Designing a minibinder against a DUF1885 family protein

The target is a DUF1885 family protein from Thermoactinomycetaceae, or possibly one domain of it.

Target sequence: MGKSAYIQLVEHSVQKTLSLEDVKKELHRYIQMAEGTGKQLGWEYAKAAFPYTMETKTTHGSPWILLKGKKTEGYKYLCIGVNTGSITKENSFPHIQVTIPDGATHGDHAKANEFCRHLAKAFQAKLYLFNRRIMYFYPRKI

Starting binder, a helical protein of 77 residues: SIDYSKFSYEQLKREASFQLFWLGDDADEPEDREEIRSLAKKLLKAIKKAFKKGKLTEEQYKELLSIMEKVYNELNQ

Predicted structure:
């Protein structure tokens, strides 16, 4: 079984509902921004920044994203899904689950952390990392 | 912690480019910018050592220094 990180929407998040399309949109924004950096620097940095193709898969009626890499470049795959419930009892807001499957590469682990930070920042969410660290991308005052 | 001392030219280039990308996208908070500044110091040191050891061509070295100049310009704005 793989390892997962969670991007948990909270009261302060930019939105209270979440779809897989919202996640796809933010991943495409990541790619667009990396393309901008590549243009600034004069090389195809976006291919290094996002070394995956994106496929939508469905398991038991639930859609999820397969990020499929190129083995010769040190990237195999990552899985990203949206869940409608909270990972804690503190609220009922949805969350994103980023999974590093068994057999994933060190490159996959590095990219998973980068994508988790990007997504958590974009949604102003609470991030439960693979190493059980928690990061907050929203103000924590009442 | 990241150890850049064994990075190839391609890995150094990708990491320097990532620091500039991060500054343009995600580094709004002082904590993030301080983390990037710390990493930039380590990366620049590794680039200079790699050149001194003959692992980089003069063209590769100049290219990497140009990227790092852009990183520092962003950090110091």

The target site is mostly helical. One side presents Y30, M33, A34, T37, Q40, L41, Y45 and A48, with W43 on a loop. The other is more polar, with E114, R117, H118 and K121.

All structures and outcomes here are computed, not measured, and remain unverified predictions. Each mutant is made from and compared with the reference, the best design so far, which is initially the starting binder.

1. Problem: What is the expected affinity change for S17L/F18Y? Solution: A decrease. Both edits lie in the binder's first helix. S17 hydrogen-bonds to target W43 and packs against W43 and Y45; leucine keeps the packing but cannot make the bond. Y18 meets target E114 as F18 did. The binder shifts, its N-terminus reaching target H106, H109 and A110, while its L20 leaves target L41 and its F21 leaves target Y30 and M33. Extra bulk may displace the helix, but neither edit can be blamed individually.

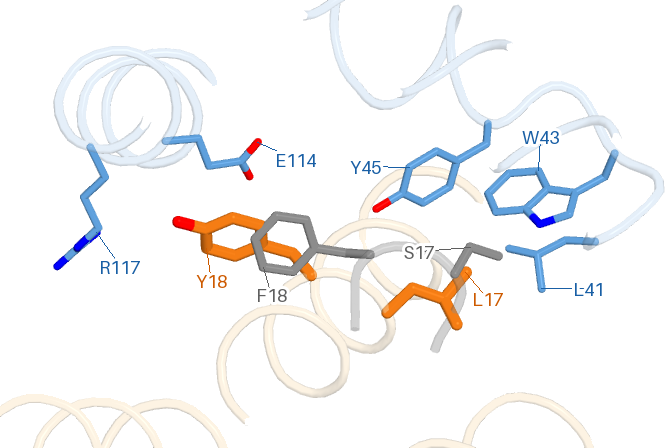
S17L/F18Y near target L41, W43, Y45, E114 and R117, with old side chains gray, new ones orange and target residues blue. Only one of the repeated predictions is pictured each time, with dashes for its possible hydrogen bonds; the text counts only contacts that most of the models share.

2. Problem: Is complex formation predicted to be favoured or disfavoured by S17M? Solution: Strongly disfavoured. The model finds no reliable binding arrangement. Methionine lacks the hydroxyl of serine and needs much more room, so it probably fits poorly against target W43 and Y45.

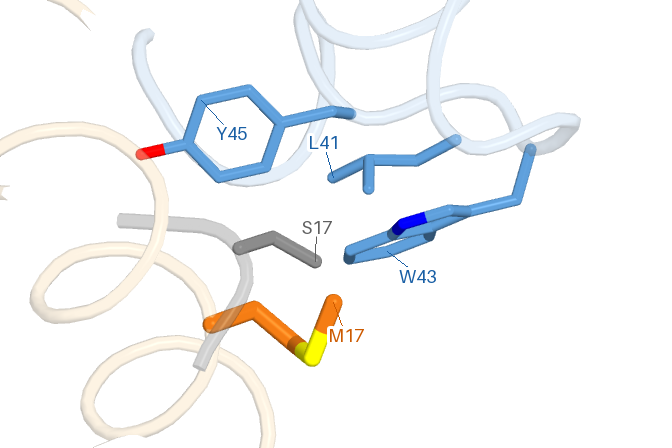
S17M beside target L41, W43 and Y45.

3. Problem: With F21H, would the modelled binder hold the target more firmly? Solution: No, far less firmly. In the reference, F21 on the first helix nestles among target Y30, M33, A34, T37 and Y45. The mutant has no convincing placement. Histidine is smaller and more polar, and likely a poor match for this largely nonpolar pocket.

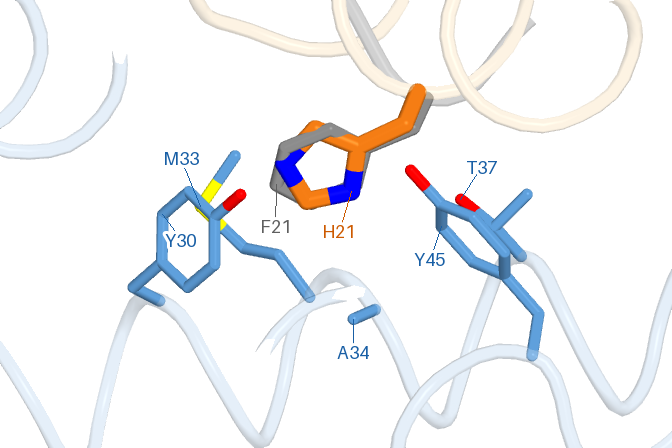
F21H among target Y30, M33, A34, T37 and Y45.

4. Problem: Should F18L be considered a predicted gain-of-binding mutant? Solution: No, it is roughly neutral. Leucine rests against target E114 as phenylalanine did, and binder L20 picks up a contact with target Q40. An aromatic ring appears unnecessary at position 18. The reference keeps F18.

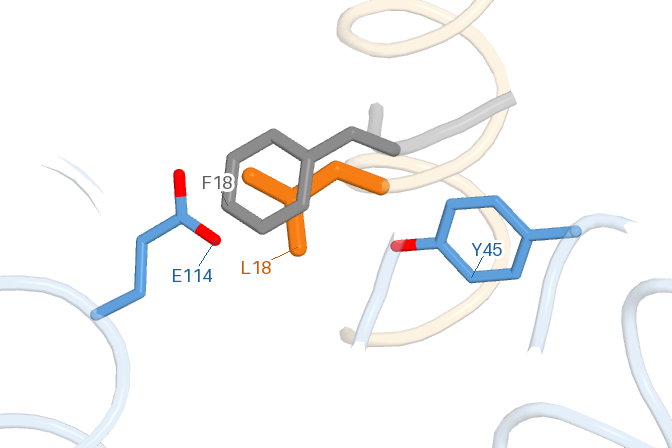
F18L with target Y45 and E114.

5. Problem: Is Q11E expected to let the binder engage the target more strongly? Solution: No, about as strongly. Position 11 is on the first helix, but neither glutamine nor glutamate makes lasting contact with the target, so the added charge has no obvious partner. The edit is not kept.

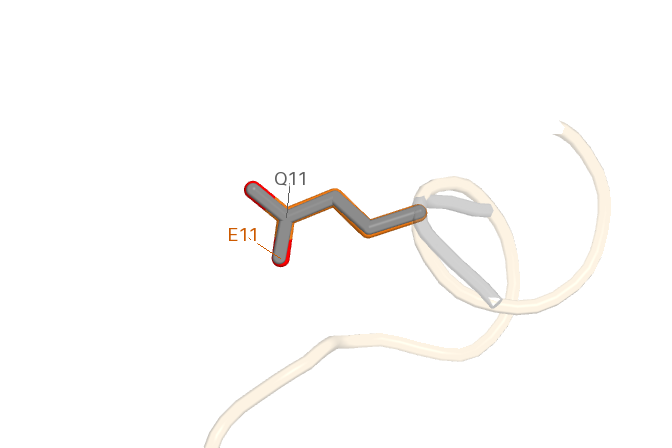
Q11E, with no target residue close enough to be drawn.

6. Problem: What affinity change is predicted for R14K/F21W? Solution: A large decrease. The model can no longer place the binder with confidence. In the reference, R14 on the first helix leans on target A48; lysine preserves its charge with a shorter side chain. Tryptophan may be too large for the pocket that F21 fills between target Y30, M33 and Y45, although the paired edits leave the cause open.

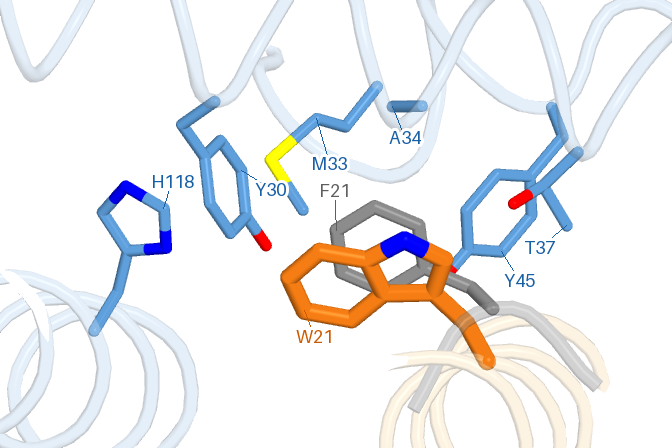
F21W near target Y30, M33, A34, T37, Y45 and H118.

7. Problem: Does the model favour or disfavour complex formation with K70I? Solution: Neither; formation is essentially unaffected. K70, on the binder's third helix, lies against target L41, presumably through its hydrocarbon stem. The shorter isoleucine only grazes target Q40 and L41, and binder D26 loses its backbone hydrogen bond to target K121. A more hydrophobic residue brings no evident benefit here, and K70 stays.

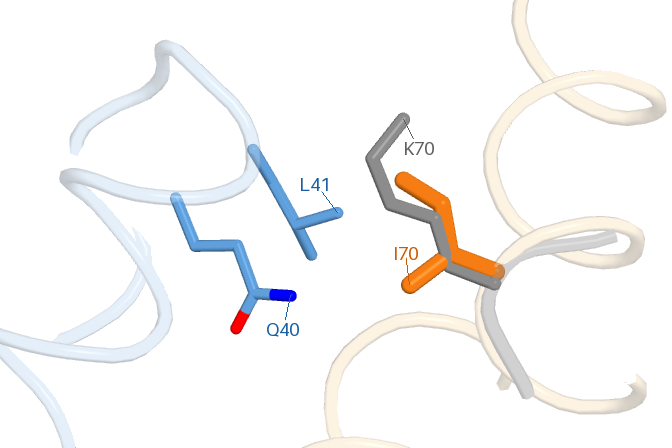
K70I beside target Q40 and L41.

8. Problem: If the binder carried K13E, would its predicted grip be firmer? Solution: No, far weaker. K13, on the first helix, packs against target W43, and the mutant yields no dependable complex. Lysine can lay its long chain along an indole ring and bring a positive charge near the ring face. Glutamate is shorter and negative, which plausibly explains the loss.

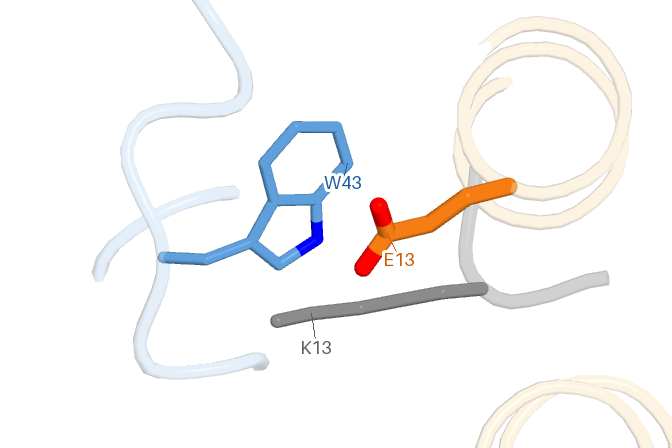
K13E beside target W43.

9. Problem: Does L20G count as a gain-of-binding mutant in the model? Solution: No, it loses a great deal of predicted binding. L20, on the first helix, makes a hydrophobic contact with target L41. With glycine, the binder's placement becomes uncertain. Removing the side chain probably costs both that packing and some helix stability, since glycine makes the backbone more flexible.

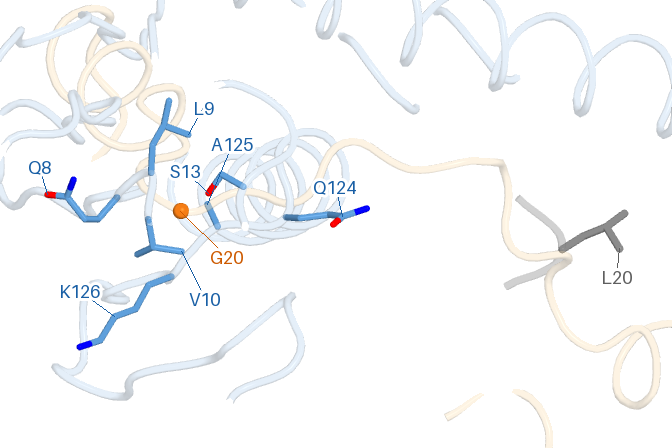
L20G laid onto the reference pose, with target Q8, L9, V10, S13, Q124, A125 and K126 drawn.

10. Problem: Will F21W/K70H let the modelled binder engage the target more strongly? Solution: No, far less strongly. No trustworthy arrangement remains to show what replaces the contacts of F21 in its pocket or of K70 with target L41. F21W is shared with mutant 6, and position 70 tolerates isoleucine, so suspicion falls on the larger ring. That is an inference, as neither edit is tested alone.

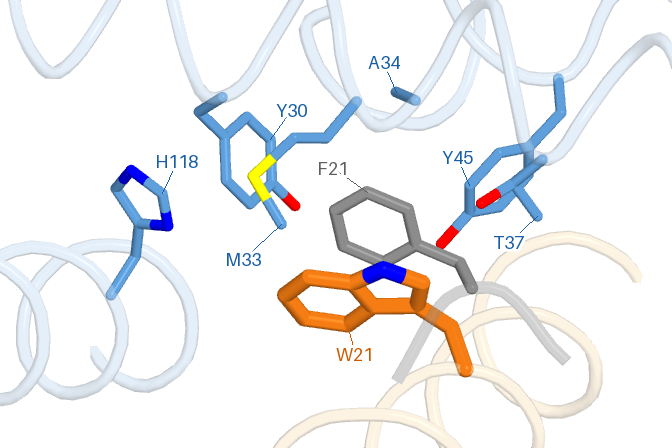
F21W with target Y30, M33, A34, T37, Y45 and H118.

11. Problem: What is the expected affinity change for D25V? Solution: None to speak of. Near the end of the first helix, valine packs against target M33 just as aspartate does. Although a nonpolar side chain might seem the better neighbour for methionine, it adds no new contact and is not kept.

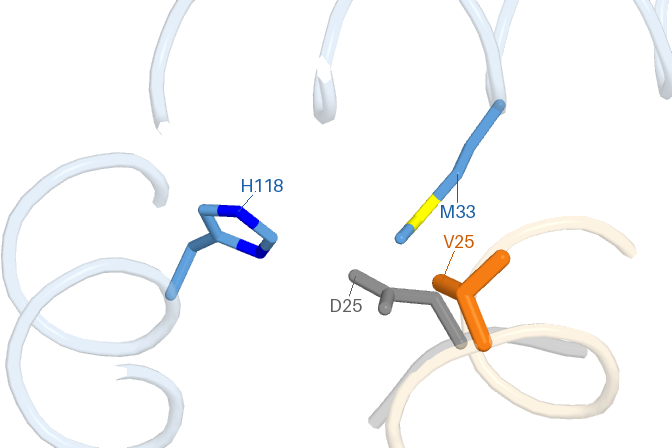
D25V near target M33 and H118.

12. Problem: Is the predicted complex favoured or disfavoured by S17P? Solution: Strongly disfavoured. The binder finds no credible position on the target. Proline removes the hydroxyl available to target W43, and because it has no backbone NH, it probably also distorts the first helix in the middle of the binding face.

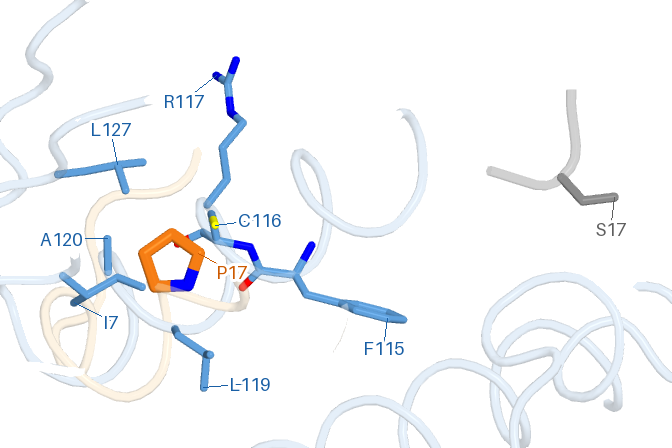
S17P laid onto the reference pose, with target I7, F115, C116, R117, L119, A120 and L127 drawn.

13. Problem: With D25N/D26E, would the binder be expected to hold on more firmly? Solution: Yes, far more firmly. N25 retains the contact with target M33. D26, at the end of the first helix, meets only target K121, through packing and a backbone hydrogen bond. E26 gives up that bond but packs against target M33, H118 and K121 and hydrogen-bonds to H118. Binder L20 also reaches target Q40. Glutamate's extra methylene plausibly supplies useful reach, though the gain belongs to the pair of edits. This mutant becomes the reference.

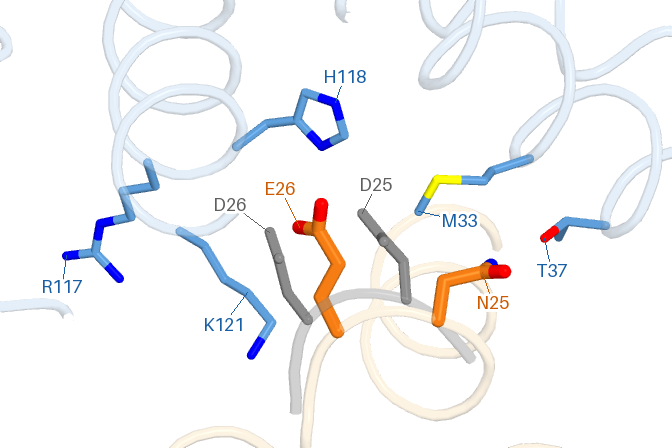
D25N/D26E with target M33, T37, R117, H118 and K121.

14. Problem: Should E26L be considered a predicted gain-of-binding mutant? Solution: No, the predicted loss is large. Leucine merely brushes target K121, giving up glutamate's packing on target M33 and H118 and its hydrogen bond to H118. This spot seems to need a polar, preferably acidic tip, which a hydrocarbon side chain cannot provide. E26 stays.

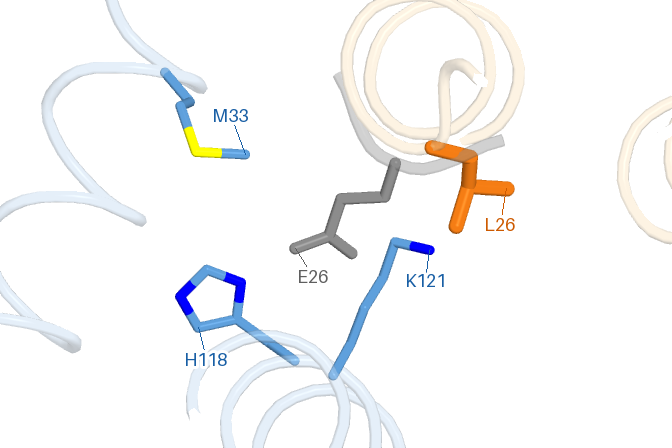
E26L near target M33, H118 and K121.

15. Problem: Is F18I predicted to let the binder engage the target more strongly? Solution: No, far less strongly. Isoleucine packs on target Y45 instead of E114, and binder K70 loses touch with target L41. Since leucine is tolerated here, albeit in the earlier reference, shape is a likelier cause than loss of the ring. Isoleucine branches next to the backbone, which may hinder both its reach and its fit in the helix.

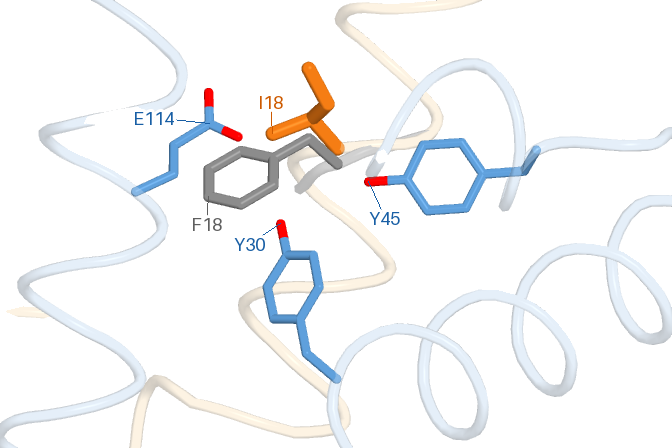
F18I with target Y30, Y45 and E114.

16. Problem: What affinity change does the model give for E35R? Solution: An increase. On the binder's second helix, E35 forms a salt bridge with target R117; arginine instead puts one positive charge near another. Elsewhere, binder W22 gains packing on target E114 and N25 gains a backbone hydrogen bond to target K121, while L20 loses its contact with target Q40 and E26 its packing on K121. The local contacts do not explain the gain, though a small resettling of the interface may contribute. This mutant becomes the reference.

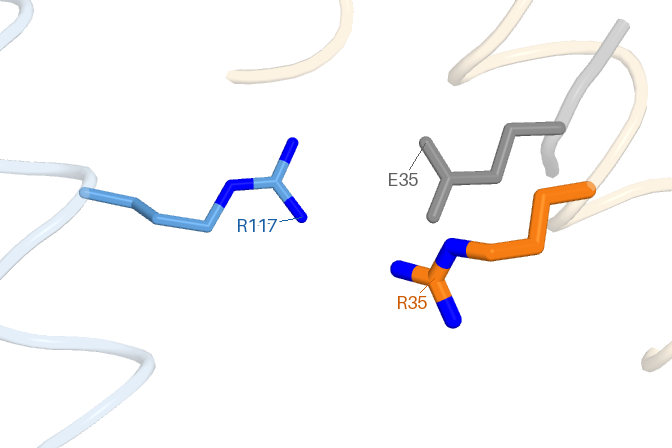
E35R beside target R117.

The best design overall is D25N/D26E/E35R, with a confidently modelled interface and predicted binding far better than that of the starting binder.

Final sequence: SIDYSKFSYEQLKREASFQLFWLGNEADEPEDRERIRSLAKKLLKAIKKAFKKGKLTEEQYKELLSIMEKVYNELNQ

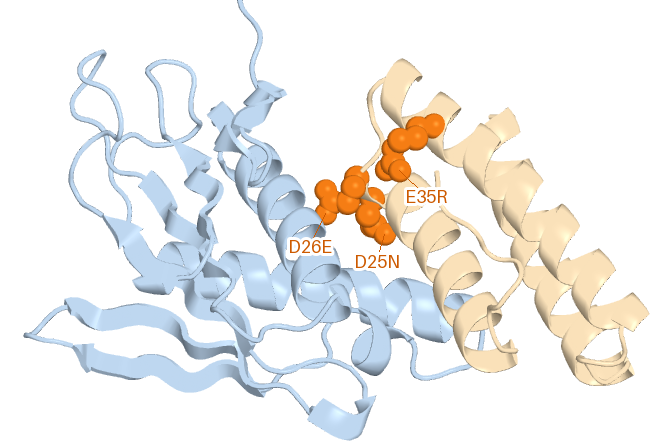
The whole final complex, with the target pale blue, the binder pale orange and the side chains that differ from the start shown as orange spheres.

The predictions favour an interface carried mainly by the binder's first helix. They call for phenylalanine at 21 in the pocket of target Y30, M33, A34, T37 and Y45, leucine at 20 against target L41, and lysine at 13 and a small, hydrogen-bonding serine at 17 beside target W43. Position 18 accepts phenylalanine or leucine against target E114.

On the polar side, they favour N25 together with E26, which in the final design hydrogen-bonds to target H118 and forms a salt bridge with target K121. Binder D28 and D32 pair with target K121 and R117 respectively, though neither is varied here. Arginine is preferred to glutamate at 35, so not every salt bridge is worth preserving. Positions 11, 25 and 70 each tolerate a change of chemistry.

The predictions argue against an acid at 13, methionine or proline at 17, isoleucine at 18, glycine at 20, histidine at 21 and leucine at 26. Leucine at 17 and tryptophan at 21 also look unfavourable, but are seen only alongside other edits.